Substitutions in a minibinder against a Bauldia litoralis thioredoxin

The target was a thiol-disulfide isomerase or thioredoxin from Bauldia litoralis.

Target sequence: MLFATLAIGAAPASATFRPGAPQPVDLAAVIVSDTNRDTPLAEVVAGKPTILHVWATWCAPCRTELPAVARFQAALAAEGLGDRLVLVSVDRSSHDRVAAFLADDLGLDLHTWFDTSRRAGPSFRLFGYPATVVLDGDGAIVWRHAGPLDWDDASLRDALTRYLTPAGQ

Starting binder sequence: QLSEQEKAEAFQELLNQILQNSDEEDAFEQFDMDYIQEFFLEHFTEEEFEQILRQFQRLIRRFRRQQRILQQFYQHFMRAYRRRFQ

Computed backbone of the complex, before any changes:
Amino acid sequence: MLFATLAIGAAPASATFRPGAPQPVDLAAVIVSDTNRDTPLAEVVAGKPTILHVWATWCAPCRTELPAVARFQAALAAEGLGDRLVLVSVDRSSHDRVAAFLADDLGLDLHTWFDTSRRAGPSFRLFGYPATVVLDGDGAIVWRHAGPLDWDDASLRDALTRYLTPAGQ
Amino acid sequence: QLSEQEKAEAFQELLNQILQNSDEEDAFEQFDMDYIQEFFLEHFTEEEFEQILRQFQRLIRRFRRQQRILQQFYQHFMRAYRRRFQ
Repeated sequence: MLFATLAIGAAPASATFRPGAPQPVDLAAVIVSDTNRDTPLAEVVAGKPTILHVWATWCAPCRTELPAVARFQAALAAEGLGDRLVLVSVDRSSHDRVAAFLADDLGLDLHTWFDTSRRAGPSFRLFGYPATVVLDGDGAIVWRHAGPLDWDDASLRDALTRYLTPAGQ
Repeated sequence: QLSEQEKAEAFQELLNQILQNSDEEDAFEQFDMDYIQEFFLEHFTEEEFEQILRQFQRLIRRFRRQQRILQQFYQHFMRAYRRRFQ
């Protein structure tokens, strides 16, 4: 029975990061832009473990959590891992306005790519935003979270940072 | 091709995201409705889509705090169903 045992009733979103079995995804089909160039997302990820954070300016919970996302990005950068948190906006127009929103409205020094292909949603099966996808070094999905996260939570930060850190560090 | 378990999990994931919201005016705008409709039309049979519509009707009666967003999903799914199957 396809829908006989649906868990009906709001459960809080889990904030625990535990990588699961890898699920393949065609990163080359996702084309992103940073206003200077279009590139396959596979090149941005560069064959390394990566946190993808997918958002939009029209998404209220996205906007609310962005300052905490920026704090975590800065913490990763201090560990030499700043390129391992990759933001992708699904805004379909006004890329200059999105960049101005981050810099001017929120006061954040935070880079984002733009999904010009409209393939991020389908490729990662994202029904809504914000969404976070963690990839392994082969570009496969090991974790997916729909909705906001507590990006200041030490347990979440530690687990993600350990995952991003090469072995022997 | 999605298995029966994968279809059930996808619908459960969508419902969980819907029910995390309250009757906020712009809660529906968080969702990529074009992708959602395409996904469900591609992978679900007419009979399964009818089950989805019935589930939304039951949820609308049960979840007062989310009635607005549930009705918006029901209306969009009903329009997609009519366009594809009728």

All structures and effects on binding were computational predictions, and none was measured.

The first mutant, Glu13→Leu in helix 1 of the binder, had lower predicted affinity than the starting design. The glutamate had only grazed target Arg144, whereas the leucine lay against target Phe127. The added hydrophobic contact may have been worth less than a negative charge near the arginine, and the substitution was not kept.

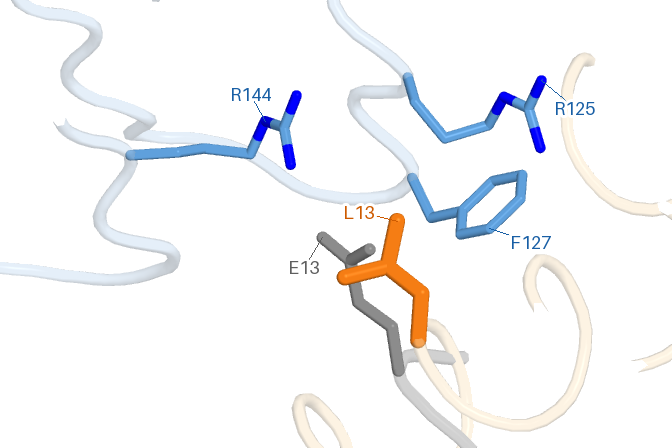
Binder Glu13→Leu, with the old side chain in gray, the new one in orange, and target Arg125, Phe127 and Arg144 in blue. The close-ups each come from a single predicted structure, whose polar contacts are dashed; the description keeps to bonds found in a majority of the models.

Glu13→Arg/Asp32→Asn/Phe44→Asn reduced predicted binding. Binder Arg13 reached target Phe127 but brought a positive charge close to target Arg144. In the binder's loops, Asn32 kept the main-chain hydrogen bond to Phe127, while Asn44 gave up the phenylalanine's packing against target Leu2 and Phe3. Charge repulsion and lost hydrophobic contact were both plausible causes, but their effects could not be separated.

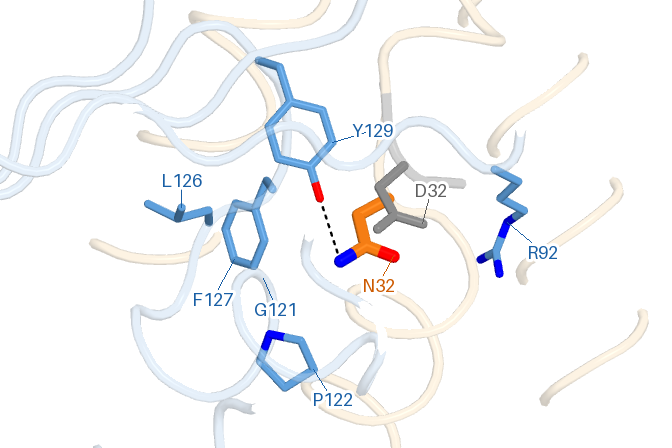
Binder Asp32→Asn, with target residues including Leu126, Phe127 and Tyr129.

In helix 1, Lys7→Arg/Ala10→Val/Phe11→Tyr gave a predicted loss. Binder residue 7 remained at the fringe of target Leu2, and Tyr11 met target Phe3 as the phenylalanine had. Val10 made fuller contact than alanine, resting on target Arg125 and Phe127, but binder Phe39 and Phe40 both lost their contact with Phe127. Together, the substitutions may have disturbed the aromatic packing around that ring.

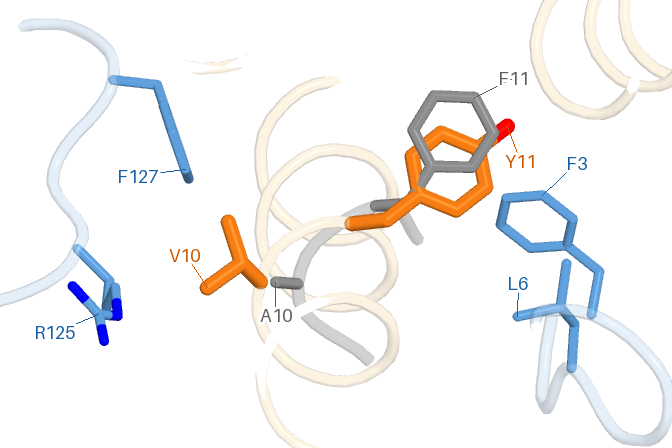
Binder Phe11→Tyr and Ala10→Val, with target Phe3, Leu6, Arg125 and Phe127.

With Phe39→Asn in helix 2, predicted affinity was lower. The phenylalanine had packed against target Phe127, and the asparagine found no stable partner on the target. A salt bridge appeared between binder Glu9 and target Arg125, and binder Gln17 formed a hydrogen bond to that arginine's backbone, but these apparently did not make up for the missing ring.

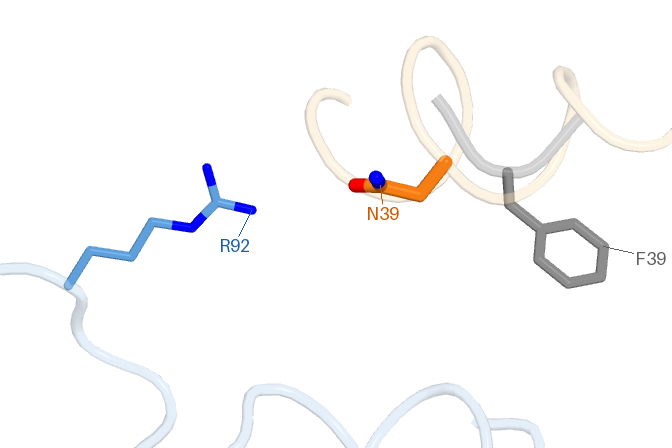
Binder Phe39→Asn and target Arg92, with the old binder overlaid on the new pose.

Leu59→Trp in helix 3 led to a predicted loss. The leucine had rested on target Ile8, whereas the tryptophan lay against target Leu6. Elsewhere, binder Gln17 gained hydrogen bonds to the target backbone, and binder Phe39 parted from target Phe127. The bulky indole may have fitted poorly beside Ile8 and altered how the rest of the binder sat.

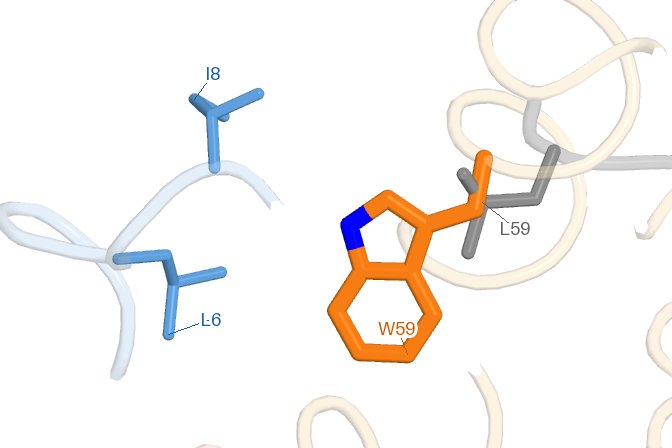
Binder Leu59→Trp, with target Leu6 and Ile8.

The charge reversal Glu48→Lys, also in helix 3, reduced predicted binding. The glutamate's packing against target Leu2 gave way to a glancing contact with target Phe3, and binder Gln12 lost both its packing and its hydrogen bond with target Ala7. This suggested a looser hold on the target's N-terminal segment. Glu48 had formed no salt bridge, so the role of charge itself was uncertain.

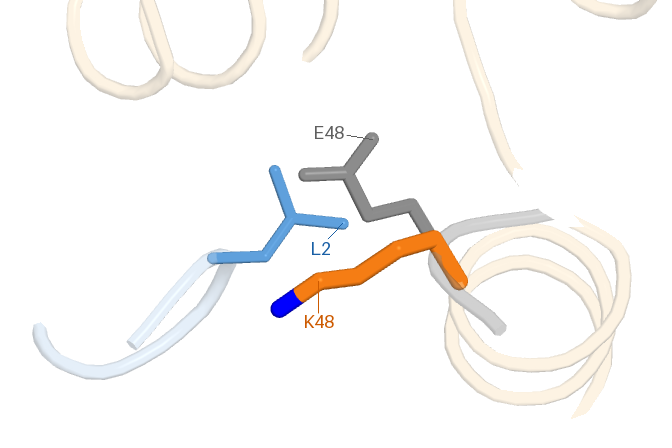
Binder Glu48→Lys, with target Leu2.

Tyr35→Lys in helix 2 produced a large predicted loss. The tyrosine had spread across target Pro122, Arg125, Leu126 and Phe127. The lysine kept none of this packing and sat near the like charge of target Arg92. The substitution probably carried a double cost, removing a broad ring suited to this surface and introducing electrostatic repulsion.

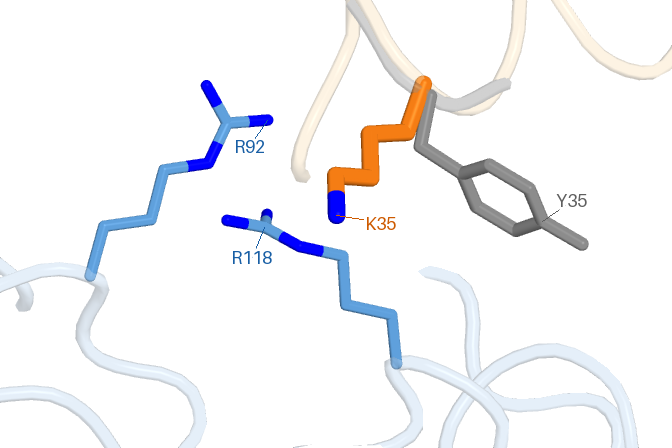
Binder Tyr35→Lys and target Arg92 and Arg118, with the old binder overlaid on the new pose.

Asn21→Tyr, in the loop after helix 1, improved predicted binding. The asparagine had made no lasting contact, and the tyrosine only brushed target Pro61 and Tyr129. Elsewhere, binder Asn16 came to rest on target Ala13, and binder Gln20 and Arg62 formed hydrogen bonds to the backbones of target Ala146 and Ile8, respectively. The benefit may therefore have been largely indirect. This mutant replaced the starting design as the best design so far.

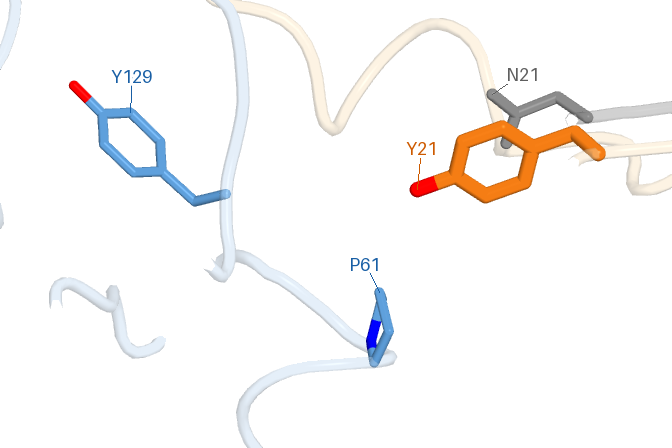
Binder Asn21→Tyr, with target Pro61 and Tyr129.

On the Tyr21 background, Glu48→Asp/Gln51→Glu/Arg84→Glu lowered predicted affinity. In helix 3, the shorter Asp48 no longer packed against target Leu2, and Glu51 stayed on target Phe3 but lacked the glutamine's hydrogen bond to the Leu2 backbone. Binder Phe44 also lost Leu2, while residue 84 in helix 4 had no stable target contact in either form. Poorer contact around Leu2 was a possible cause, although no single substitution could be blamed.

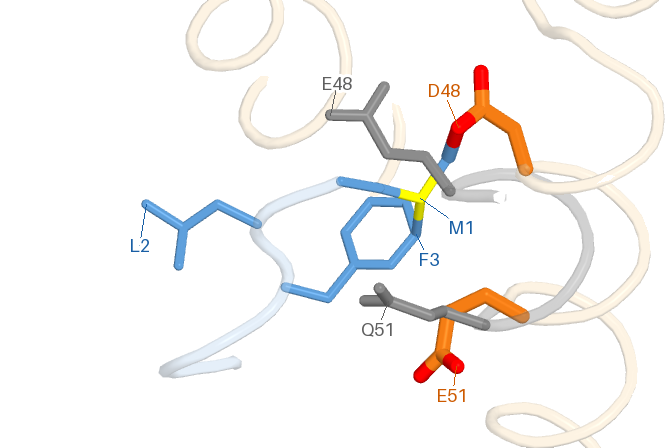
Binder Gln51→Glu and Glu48→Asp, with target Met1, Leu2 and Phe3.

Gln30→Asn/Asp32→Asn/Glu48→Asp yielded a predicted gain and became the best design so far. In the binder loop before helix 2, Asn30 lost a hydrogen bond to the backbone of target Ala60 but retained the packing against target Cys59 and Pro61 and the main-chain bond to target Tyr129. Binder Asn32 kept its main-chain bond to target Phe127 and added packing and a hydrogen bond with Tyr129. Binder Asp48 this time stayed against target Leu2. A neutral amide may suit the surroundings of Tyr129 better than a carboxylate. However, Asn32 and Asp48 had each appeared in a mutant with reduced predicted binding, so the gain could be assigned only to the combination.

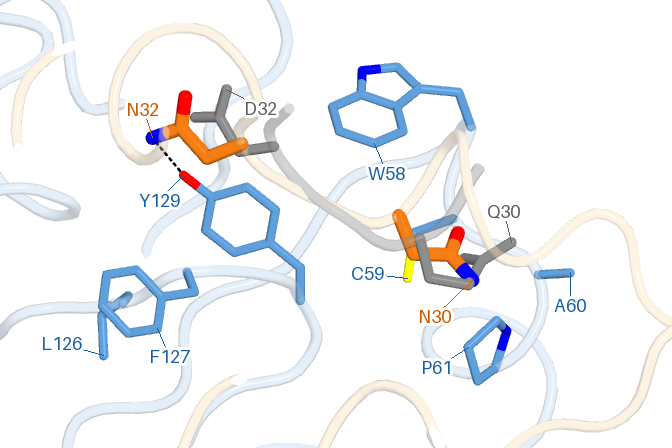
Binder Gln30→Asn and Asp32→Asn, with target residues including Cys59, Ala60, Pro61, Phe127 and Tyr129.

Relative to this new design, Lys7→His/Asp48→Glu/Ile52→Val reduced predicted binding. Binder Lys7 had lain against target Leu2, a contact the histidine did not maintain. In helix 3, Glu48 still met Leu2 and the smaller Val52 still met target Phe3. Binder Phe11 lost target Leu6, and binder Asn16 lost target Ala13 and Ser14, suggesting that helix 1 sat less closely against the target's N-terminal segment.

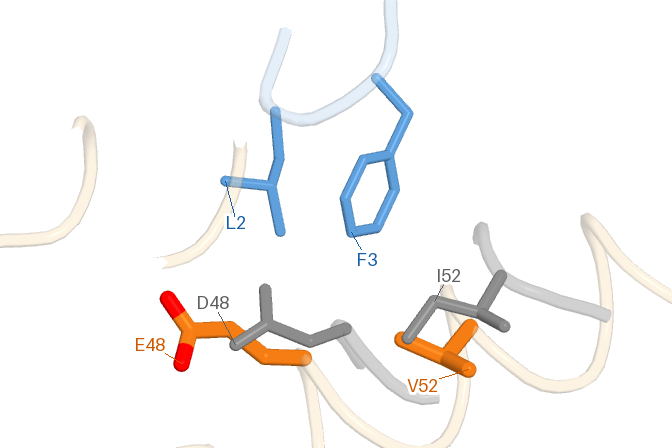
Binder Asp48→Glu and Ile52→Val, with target Leu2 and Phe3.

For Asn32→Leu/Ile36→Phe/Phe63→Trp, predicted affinity was far lower. In the best design so far, binder Asn32 had hydrogen-bonded to target Tyr129, Ile36 in helix 2 had packed against target Phe127, and Phe63 in the loop after helix 3 had covered target Ile8. The mutant could not be placed reliably on the target, so its contacts offered no explanation. Loss of the amide and crowding by the larger rings remained conjectures.

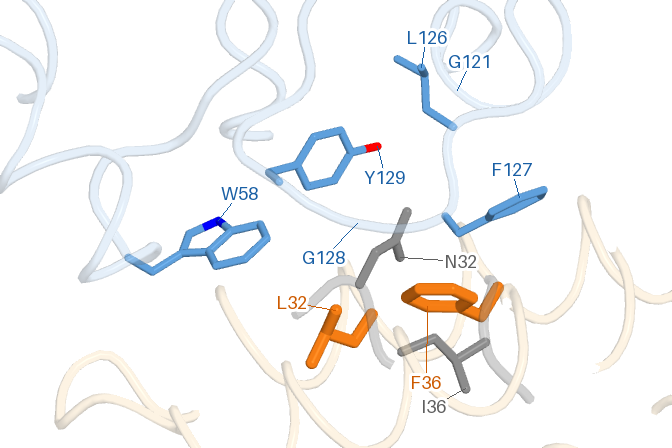
Binder Asn32→Leu and Ile36→Phe, with target residues including Trp58, Phe127 and Tyr129.

Phe11→Trp/Tyr21→His/Phe39→Leu greatly reduced predicted binding. Binder Trp11 retained target Phe3 but not Leu6, and binder Leu39 retained target Phe127 but not Arg125. At binder position 21, faint contacts around target Pro61 and Tyr129 were exchanged for similarly faint ones with Ala146 and Gly147. Binder Gln12 and Asn16 also lost contacts with the target's N-terminal segment. These losses may have added up, even though each new side chain remained aromatic or hydrophobic.

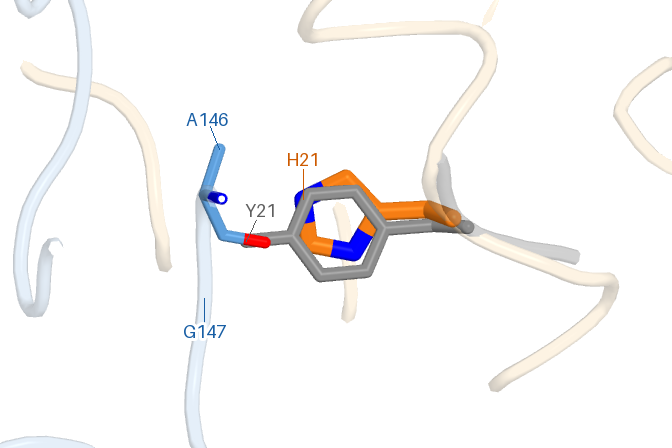
Binder Tyr21→His and target Ala146 and Gly147, with the old binder overlaid on the new pose.

Near the start of helix 1, Glu4→Asn resulted in a predicted loss. Both side chains packed against target Leu2, so the local contact did not account for the difference. Farther along the helix, Gln12 and Gln17 gained contacts, but Asn16 lost its packing against target Ala13 and its hydrogen bond to the backbone of target Ser14, which pointed to a possible indirect effect.

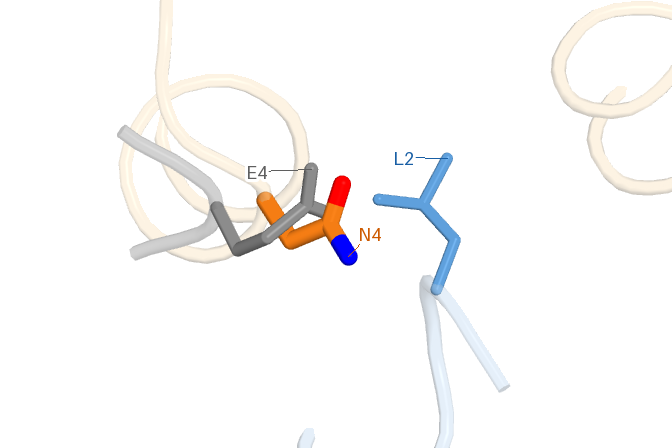
Binder Glu4→Asn, with target Leu2.

Ala10→Val/Phe11→Arg/Arg62→Lys caused a large predicted loss, and the binder shifted on the target. Binder Val10 again lay against target Arg125 and Phe127. Binder Arg11 kept none of the phenylalanine's packing with target Phe3 and Leu6, and Lys62 in helix 3 lost the arginine's marginal contact with target Ile8 and Gly9. Placing a charge at a hydrophobic contact was a likely contributor, although Arg11 was not tested alone.

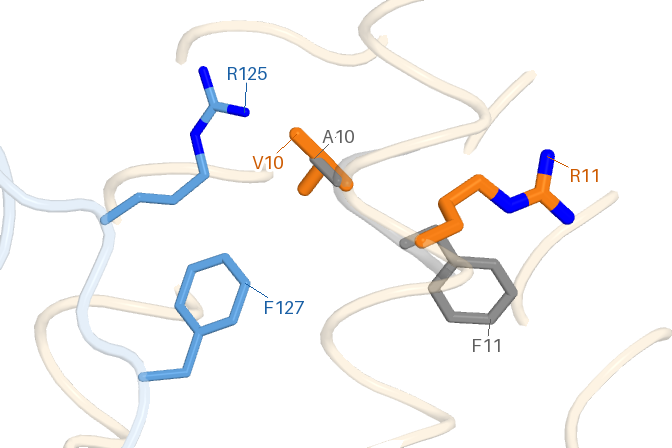
Binder Ala10→Val and Phe11→Arg and target Arg125 and Phe127, with the old binder overlaid on the new pose.

With Ile36→Val in helix 2, predicted binding was reduced. The valine still reached target Phe127, and the only contact lost was between binder Asn16 and target Ala13. Valine is one carbon smaller than isoleucine and may have filled the space beside the Phe127 ring less completely.

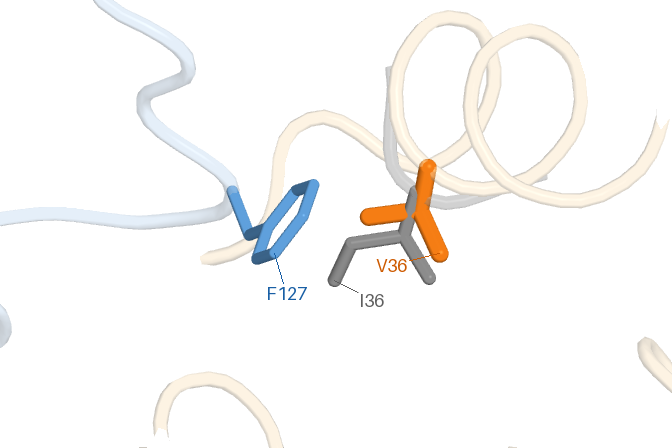
Binder Ile36→Val, with target Phe127.

Gln51→Glu on its own left predicted binding essentially unchanged and was not carried forward. Glutamate and glutamine have nearly the same shape, and both packed against target Phe3, so this helix 3 position appeared to tolerate a negative charge. The background differed from that of the earlier triple mutant containing Glu51, which left the substitution's part in that result unresolved.

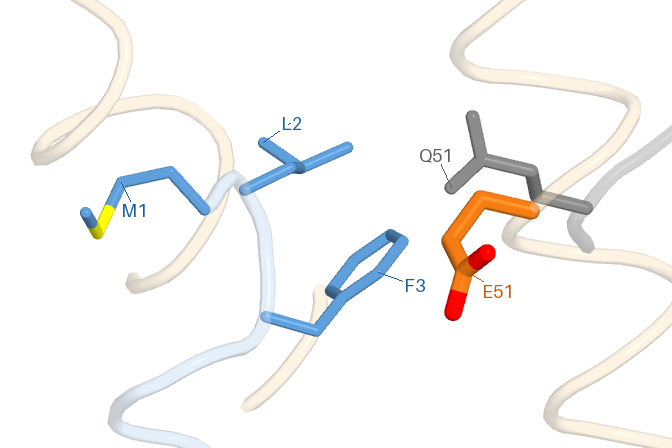
Binder Gln51→Glu, with target Met1, Leu2 and Phe3.

Glu4→Trp gave about the same predicted affinity as the best design so far, which was retained. The glutamate had rested on target Leu2, whereas the tryptophan made no persistent contact. Packing from this helix 1 position thus seemed dispensable, consistent with an indirect cause for the predicted loss with asparagine.

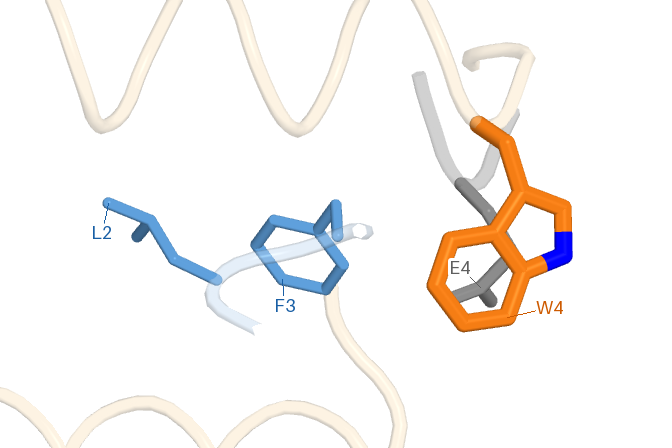
Binder Glu4→Trp, with target Leu2 and Phe3.

The best design overall carried Asn21→Tyr/Gln30→Asn/Asp32→Asn/Glu48→Asp. Its predicted affinity was far higher than that of the starting design, and its interface was modelled with confidence.

Final binder sequence: QLSEQEKAEAFQELLNQILQYSDEEDAFENFNMDYIQEFFLEHFTEEDFEQILRQFQRLIRRFRRQQRILQQFYQHFMRAYRRRFQ

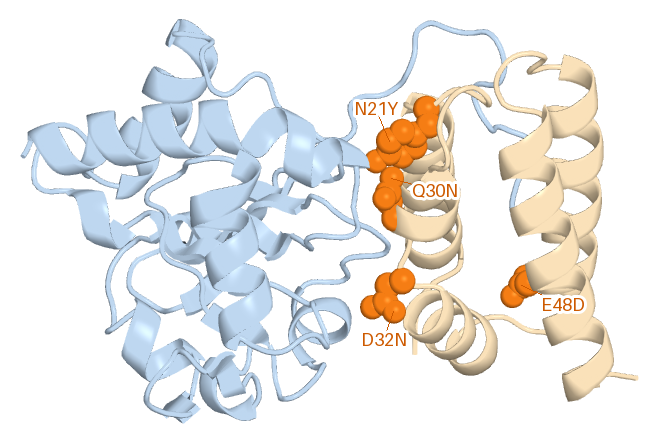
The final complex, with the target in pale blue, the binder in pale orange and the side chains that differ from the start as orange spheres.

Overall, the predictions favored a binder that covered two hydrophobic regions of the target. Target Phe127 was surrounded by binder Leu14, Tyr35, Ile36, Phe39 and Phe40, and single substitutions supported aromatic rings at 35 and 39 and isoleucine over valine at 36. Target Leu2, Phe3, Leu6 and Ile8 were met by the hydrophobic binder residues Phe11, Phe44, Ile52, Leu59 and Phe63, alongside Lys7, Asp48, Gln51 and Gln55. Every mutant that replaced Phe11 had lower predicted affinity, although all carried other substitutions.

Around these regions, the predictions favored tyrosine at binder position 21 and, in combination with Asp48, asparagines at 30 and 32, in the loop whose backbone paired with target Tyr129 and Phe127. They also favored glutamate at binder position 13, which formed salt bridges with target Arg125 and Arg144 in the final design. Binder positions 4 and 51 tolerated some change. The substitutions to avoid, on these predictions, were lysine at 35 or 48, leucine and possibly arginine at 13, asparagine at 4 or 39, and tryptophan at 59. New polar contacts elsewhere did not compensate for removing an aromatic side chain from around target Phe127.